Side-chain changes in a minibinder against an HTH crp-type domain-containing protein

The starting design is an 89-residue helical minibinder that rests its first and third helices against the target, an HTH crp-type domain-containing protein from Ktedonobacterales. The target sequence may represent just one domain of that protein.

Target sequence: MANDTKEWLTQEEVANDMGVDVDKVRALVNALSRAGVVKTQRNPLDQRYVLIHKDSVSTIRNALGIAS

Starting design: QQQQDDEEDELLEALEEMIDMFEEFARGGPEDRERVMDRAFEGVSRDRLRRYLRLFRFLYRALAERNPDSPEARLFREFLELFRERHFS

Computed backbone of the complex, before any changes:
């Protein structure tokens, strides 16, 4: 069972879940955040990095799936 | 493997282009909006345009779910309707 209580995910965690390179997740999340369709926040411990809300993971997965 | 990476790269490129066009569409007046549509995805094959339209409709649904009455969602729907008319009418 996935960690249902973890609210904010790193982009590396999302990339591992989806089997893609983290640089692609970063570019995708940047684009989707510009469009206003994903929920993100800066990592409070290192503001260079953006965390992804768990509710936005399905949006990212579905966007990648449409590429096929 | 190489094919999957190439397909993902094409998706990211299309998303970036779509978002750039939508931002220009949103900033402009009616005449700018038609100009944006005239330049959009020039030279892209019909099969790829179908994939892009599926993606754009998915993104509209995601945007509307988060912000159902927002001006952004309404503009994005208008953008998609013009995109469809231009390429698939």
């Amino acid at each position: 069972m996935a960690n249902d209580t973890k609210e904010w995910l790193t982009q590396e965690e999302v990339a591992n879940d989806m089997g893609v390179d983290v640089d692609k997740v970063r570019a995708l999340v940047n684009a989707l955040s510009r469009a206003g369709v994903v929920k993100t926040q800066r990592n409070p411990l290192d503001q260079r990095y953006v965390l992804i809300h768990k509710d936005s993971v399905s949006t990212i997965r579905n966007a990648l799936g449409i590429a096929s | 493997q190489q094919q999957q990476d190439d397909e993902e790269d094409e998706l990211l490129e299309a998303l970036e282009e779509m978002i750039d066009m939508f931002e220009e569409f949103a900033r402009g007046g009616p005449e700018d909006r038609e100009r944006v549509m005239d330049r959009a995805f020039e030279g892209v094959s019909r099969d790829r345009l179908r994939r892009y339209l599926r993606l754009f409709r998915f993104l509209y649904r995601a945007l509307a779910e988060r912000n159902p009455d927002s001006p952004e969602a309404r503009l994005f729907r208008e953008f998609l309707e013009l995109f469809r008319e231009r390429h698939f009418s």

Along binder helix 1, Leu11, Leu12, Leu15 and Ile19 form a nonpolar stripe that meets the target helix running from Lys24 to Ala35, as well as target Leu64 and Ala67. Acidic residues flank the stripe: Asp5, Glu8 and Asp9 pair with target Lys24, and Asp20 and Glu23 with target Arg34. On binder helix 3, Arg51, Arg54, Leu55 and Phe58 lie against the target stretch from Thr59 to Ala67. Further along, binder Leu59 meets target Leu32, while Ala62, Leu63 and Arg66 gather around target Val37.

All structures and outcomes here are computed, and no statement about binding has been tested by experiment. Each design is made from, and compared with, the best so far, called the incumbent. Changes always refer to binder residues.

1. The design p.Leu11Met + p.Asp20Thr is computed to be neutral, so the starting design remains the incumbent. Methionine, flexible and similarly nonpolar, lies against target Leu64 and Ala67 just as leucine does. Threonine gives up the aspartate's salt bridge and only grazes target Arg34. Unless the changes offset each other, this suggests that the bridge is dispensable while binder Glu23 still pairs with the same arginine.

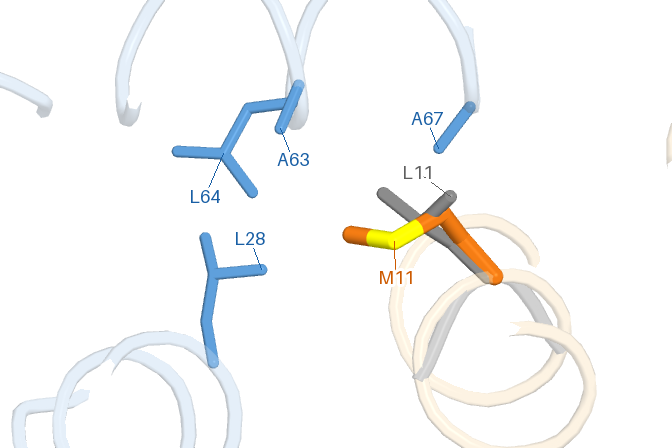
The p.Leu11Met change beside target Leu28, Ala63, Leu64 and Ala67, with the old side chain gray, the new one orange and target residues blue, as in all the close-ups. Throughout, dashed lines are the polar contacts of just the one model drawn; the description keeps to bonds found in a majority of the models.

2. Combining p.Glu23Trp + p.Phe58Met is computed to be unfavorable. In the incumbent, Glu23 forms a salt bridge with target Arg34, and the Phe58 ring covers target Thr59, Asn62, Ala63 and Ile66. The new design cannot be placed reliably on the target, so its contacts are unknown. Losing either the charge pair or the broad ring could be responsible.

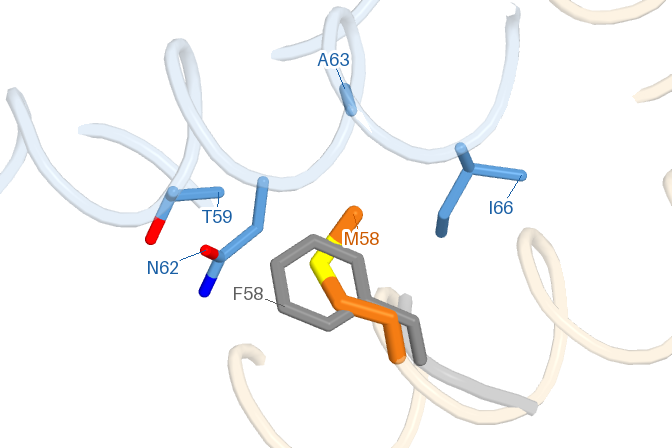
The p.Phe58Met change with target Thr59, Asn62, Ala63 and Ile66.

3. With p.Glu8Gln + p.Ile19Met, the computed result is favorable, and this design becomes the incumbent. Gln8 still leans on target Lys24 but no longer forms a salt bridge, while Met19 meets the same target residues as isoleucine, Arg34 and Ala35. An unbranched side chain may fit that surface more easily, or the acidic start of helix 1 may benefit from one less charge. The contacts show no obvious gain, and neither change can be credited alone.

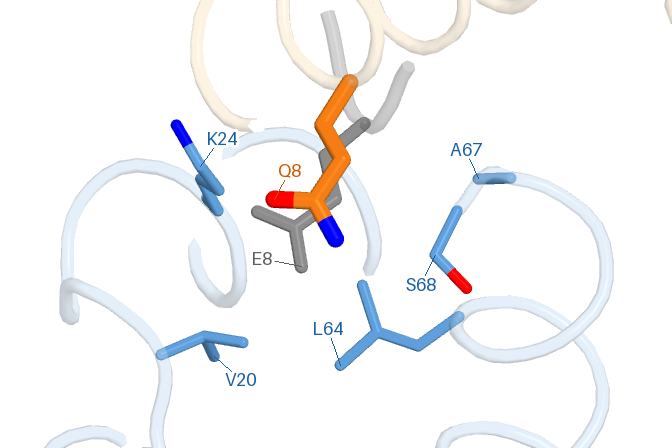
The p.Glu8Gln change with target Val20, Lys24, Leu64, Ala67 and Ser68.

4. The pair p.Glu23Gln + p.Arg54Trp is computed to be unfavorable. Glutamine keeps a hydrogen bond to target Arg34 but lacks the charge for a salt bridge. On helix 3, Arg54 only brushes target Ile66 in the incumbent, and tryptophan finds no lasting partner. The weaker pairing with Arg34 is a plausible cause, although a large ring left without a partner may also contribute.

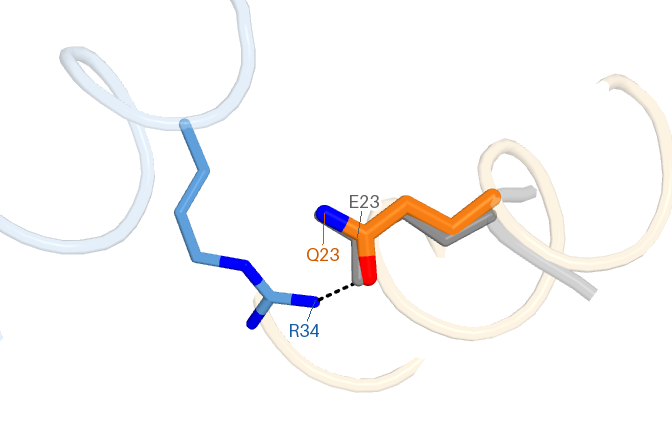
The p.Glu23Gln change next to target Arg34.

5. For p.Leu15Lys + p.Asn67Gly, the computed outcome is strongly unfavorable. Leu15 sits in the middle of the nonpolar stripe, against target Ala31, whereas binder Asn67 lies in a loop with no persistent target contact. No dependable binding arrangement emerges after the changes. The cost of burying a lysine charge is the likelier explanation, though glycine could also loosen the loop.

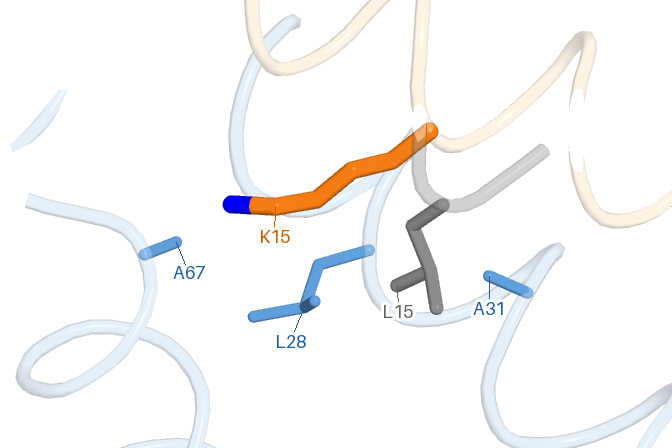
The p.Leu15Lys change among target Leu28, Ala31 and Ala67.

6. On its own, p.Arg66Lys is computed to make no appreciable difference, and the incumbent stays. Arginine donates a hydrogen bond to the backbone of target Gly36 and rests on Val37, while lysine only skims Gly36, Val37 and Val38. Elsewhere, binder Met19 picks up target Ala31 and binder Leu12 loses target Ala27. The arginine's hydrogen bond appears to be expendable, at least when a long, basic side chain remains.

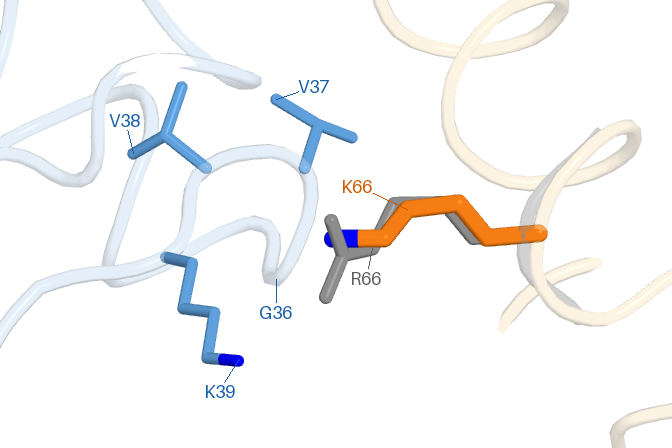
The p.Arg66Lys change beside the target segment Gly36, Val37, Val38 and Lys39.

7. The single change p.Phe58Arg is computed to be strongly unfavorable. The phenylalanine it removes spans target Thr59, Asn62, Ala63 and Ile66, and with arginine the binder's position becomes uncertain. This patch offers methyl groups and other uncharged surface, with no acidic side chain among those residues. It probably cannot repay the cost of drawing a charged group out of water.

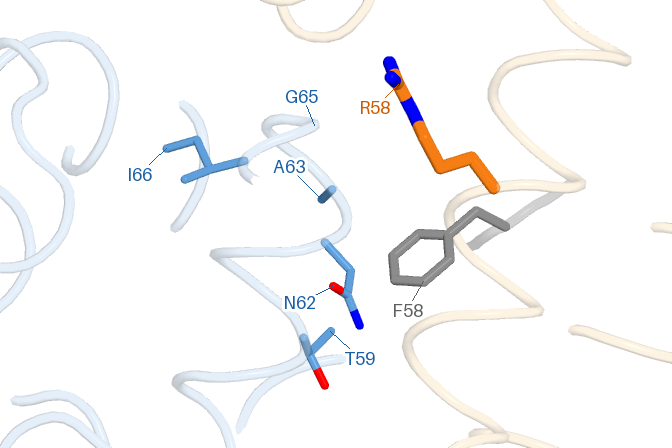
The p.Phe58Arg change with target Thr59, Asn62, Ala63, Gly65 and Ile66.

8. A neutral result is computed for p.Asp9Asn, which is not carried forward. The amide is about the size of the acid it replaces, but the salt bridge to target Lys24 fades to a glancing contact. Binder Asp5 offers that lysine another acidic partner, which may explain why this bridge is not missed.

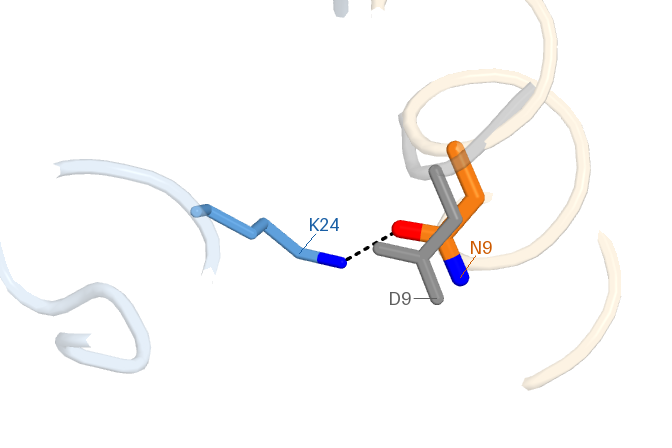
The p.Asp9Asn change next to target Lys24.

9. Together, p.Asp9Val + p.Glu23Lys are computed to be unfavorable. Valine exchanges the salt bridge with target Lys24 for nonpolar contact with target Asp23 and Lys24. Binder Lys23 puts a positive charge near target Arg34, turning an attraction into a likely repulsion. Binder Glu16 gains a hydrogen bond to target Asn30 and contact with Asn30 and Ala31, without rescuing the design. Since design 8 tolerates loss of the charge at position 9, the reversal at position 23 is the stronger suspect.

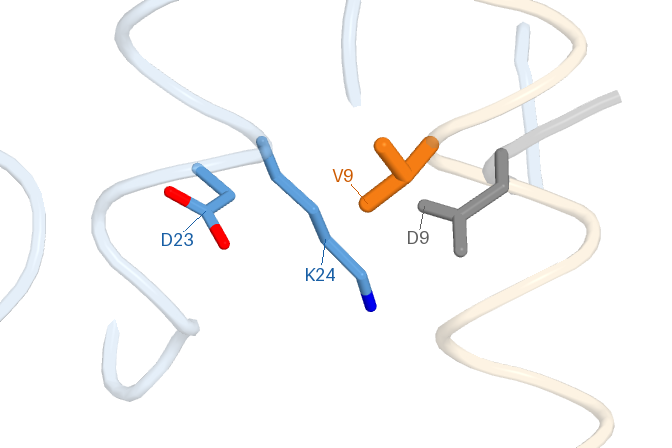
The p.Asp9Val change beside target Asp23 and Lys24.

10. The design p.Leu15Val + p.Arg66Val is computed to be unfavorable. Val15 still reaches target Ala31, but Val66 loses the backbone hydrogen bond to target Gly36 and makes only slight contact with Gly36 and Val37. Binder Leu63 gains contact with that glycine. Both changes put a shorter, beta-branched residue into a helix, which may cost packing and helix stability alike. This comparison alone cannot divide the loss between them.

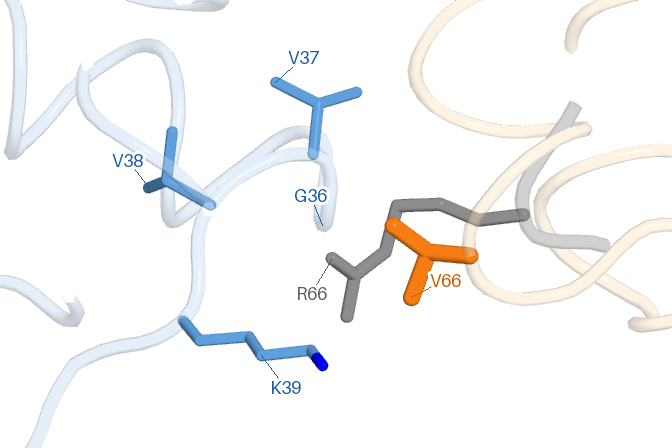
The p.Arg66Val change with target Gly36, Val37, Val38 and Lys39.

11. Introducing p.Phe58Val is computed to be unfavorable. Valine retains target Asn62 and Ile66 but falls short of Thr59 and Ala63. New contacts appear between binder Leu11 and target Ile66, and between binder Leu15 and target Leu32, yet they do not make up the difference. Nonpolar character alone seems insufficient at position 58, where the side chain must also cover the patch.

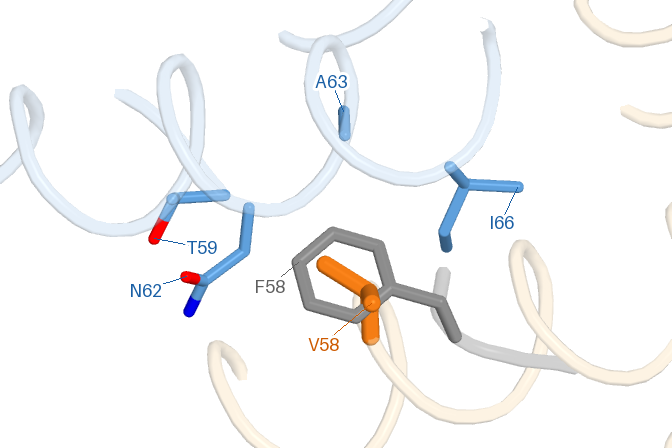
The p.Phe58Val change against target Thr59, Asn62, Ala63 and Ile66.

12. A strongly unfavorable outcome is computed for p.Met19Lys. Methionine lies across target Arg34 and Ala35, whereas the lysine design has no well-defined placement. The two side chains are both long and unbranched, so charge is the probable cause. Lysine would bring a positive group both onto a nonpolar surface and close to the target's arginine.

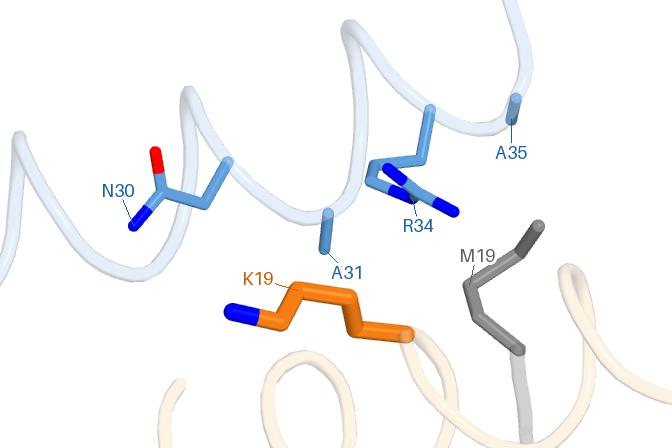
The p.Met19Lys change near target Asn30, Ala31, Arg34 and Ala35.

13. The combination p.Leu12Gln + p.Ala62Arg is computed to be strongly unfavorable. In the incumbent, Leu12 nestles against target Lys24, Ala27 and Leu28, and the small Ala62 sits against target Val37. The modelled complex becomes unreliable after the changes. Glutamine presumably weakens the nonpolar stripe, and arginine may crowd Val37, but their effects cannot be separated.

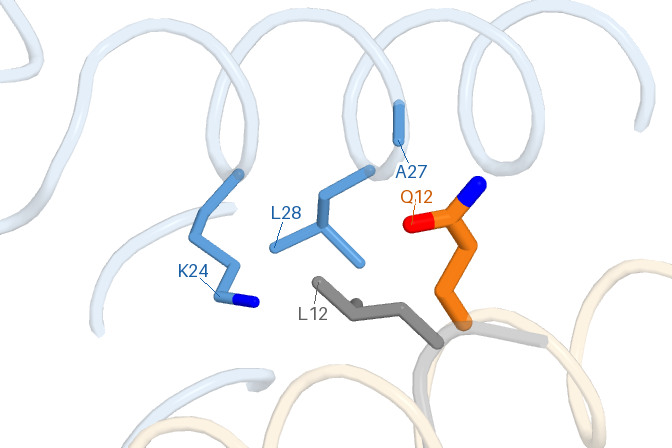
The p.Leu12Gln change with target Lys24, Ala27 and Leu28.

14. Taken alone, p.Leu15Val is computed to be unfavorable. This change is therefore enough to cause a loss like that in design 10, without any change at position 66. Valine and leucine both touch target Ala31, so the list of partners does not explain the result. Leucine's longer reach or greater preference for helices may matter.

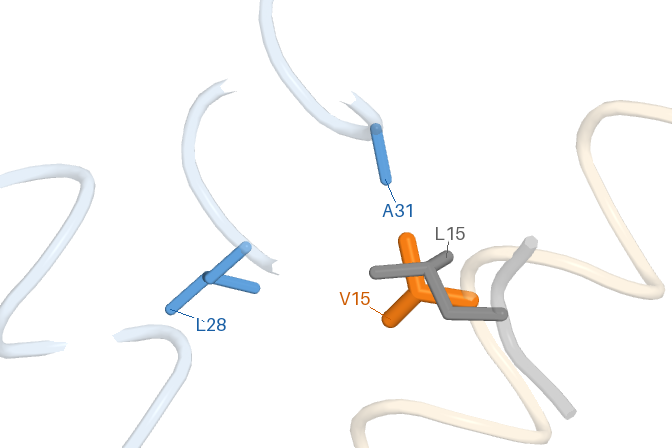
The p.Leu15Val change beside target Leu28 and Ala31.

15. For p.Leu15Met + p.Phe58His, the computed effect is unfavorable. Met15 extends beyond target Ala31 to Leu28 and Leu32. His58 keeps all of phenylalanine's partners and adds a hydrogen bond to the backbone of target Thr59, while binder Ala62 loses touch with target Val37. More contacts evidently need not mean a better predicted interface. Burying the polar imidazole may cost more than its hydrogen bond returns, or methionine may shift the fit of the helices.

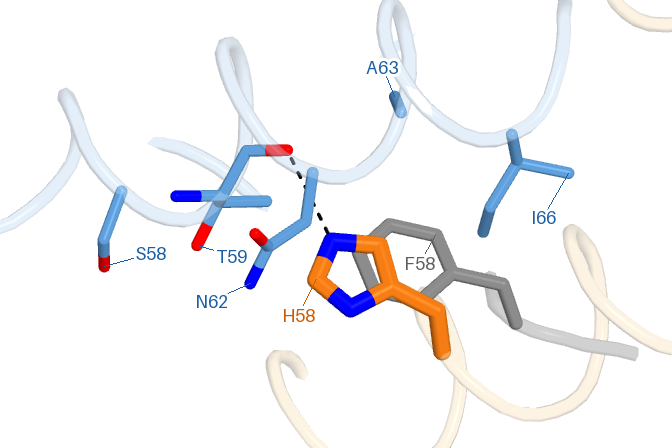
The p.Phe58His change with target Ser58, Thr59, Asn62, Ala63 and Ile66.

16. Trimming the side chain with p.Phe58Ala is computed to be unfavorable. A methyl group replaces the ring that covers target Thr59, Asn62, Ala63 and Ile66, and the binder no longer settles convincingly on the target. Alanine suits a helix and adds neither charge nor bulk, so the loss most likely reflects the missing packing surface.

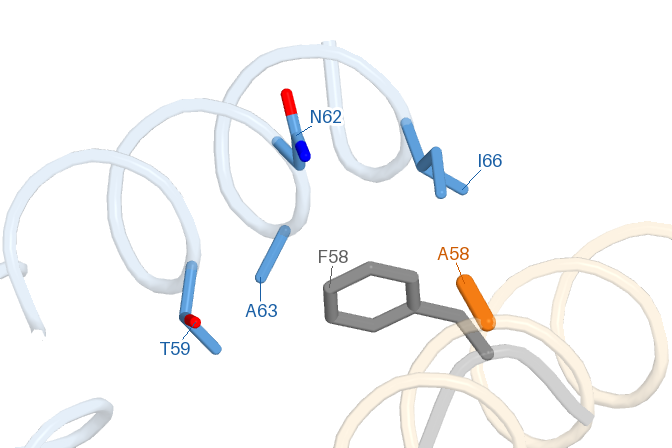
The p.Phe58Ala change facing target Thr59, Asn62, Ala63 and Ile66.

17. The design p.Glu16Asp + p.Phe58Leu is computed to be unfavorable. Where Glu16 only grazes target Arg34, aspartate forms a salt bridge and a hydrogen bond involving the backbone. Leu58 holds on to target Asn62, Ala63 and Ile66 but loses Thr59. In addition, binder Leu11 gains target Ile66, and binder Arg66 comes near the like charge of target Lys39. Reduced coverage at position 58 would agree with designs 11 and 16, although that change is not isolated here.

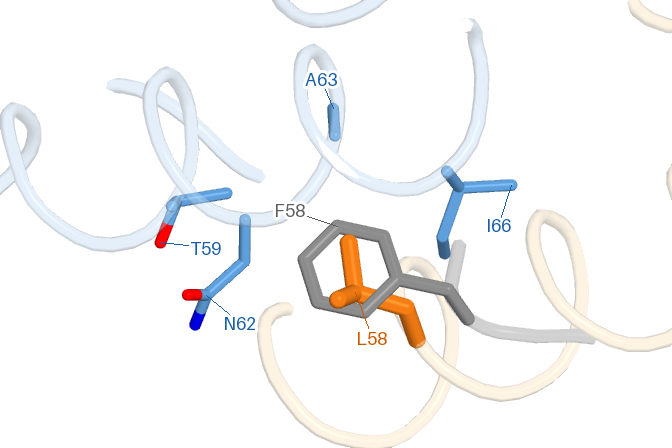
The p.Phe58Leu change with target Thr59, Asn62, Ala63 and Ile66.

18. By itself, p.Glu72Lys is computed to be favorable, and the design becomes the incumbent. Position 72 lies on binder helix 4, where glutamate has no stable contact with the target. Lysine donates a hydrogen bond to the backbone of target Arg34. Carbonyl groups near the end of a helix often lack partners and suit a positive donor, which may explain why lysine helps here despite the arginine's own charge.

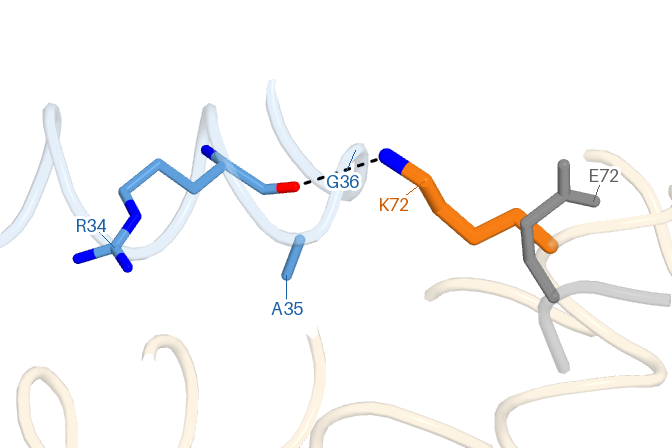
The p.Glu72Lys change near target Arg34, Ala35 and Gly36.

19. With p.Arg51Leu, the computed outcome is strongly favorable, and this design takes over as the incumbent. Arg51 touches target Ala67 and hydrogen-bonds to its backbone in the starting design, but has no lasting target contact by this stage. Leucine makes only light contact with target Ile66, too little to explain so large a gain. Removing an unpaired charge beside a nonpolar patch, or steadying helix 3, may contribute.

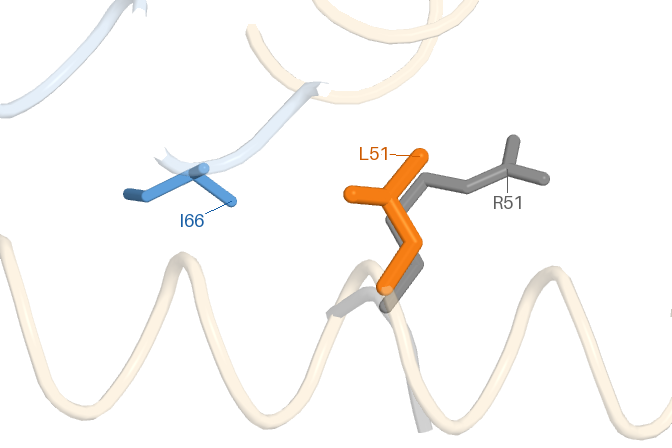
The p.Arg51Leu change next to target Ile66.

The best design overall is design 19, which carries p.Glu8Gln + p.Ile19Met + p.Arg51Leu + p.Glu72Lys. It is computed to be far more favorable than the starting design, and its interface is predicted with confidence. In this complex, binder Gln8 hydrogen-bonds to target Lys24, binder Arg54 hydrogen-bonds to the backbone of target Ile66, and binder Leu59 rests on target Ala35 and Val37.

Final design: QQQQDDEQDELLEALEEMMDMFEEFARGGPEDRERVMDRAFEGVSRDRLRLYLRLFRFLYRALAERNPDSPKARLFREFLELFRERHFS

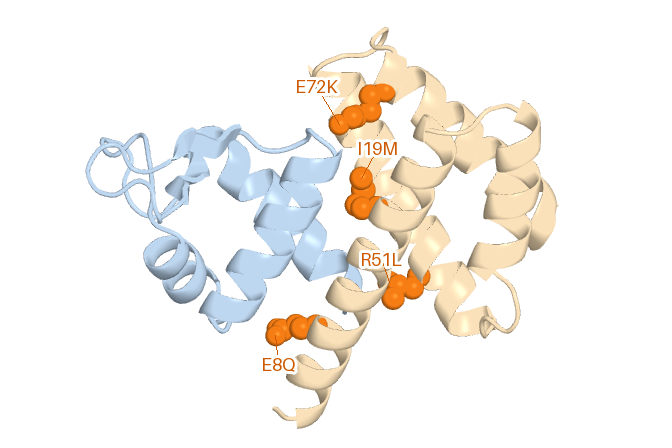
The whole final complex, with the target pale blue, the binder pale orange and the side chains that differ from the start as orange spheres.

For this target, the predictions favor a nonpolar core with selected polar contacts at its edge. On binder helix 1, they favor leucine at position 15 against target Ala31 and an uncharged residue such as methionine at 19 against target Arg34 and Ala35. On helix 3, phenylalanine at 58 is preferred over the target patch from Thr59 to Ile66, and every design that replaces it fares worse. Leu12 and the small Ala62 also appear worth keeping, although they are only changed together.

At the edge, the predictions favor leucine at binder position 51 and lysine at 72, the latter reaching the backbone of target Arg34. Glutamate at 23 seems the best partner for that arginine's side chain, though the evidence comes from paired changes. The salt bridges from binder positions 8, 9 and 20 appear more dispensable, and position 66 accepts lysine. The changes to avoid are positive charges at binder positions 19 and 58, and probably at 15 and 23, along with smaller side chains at 15 and 58.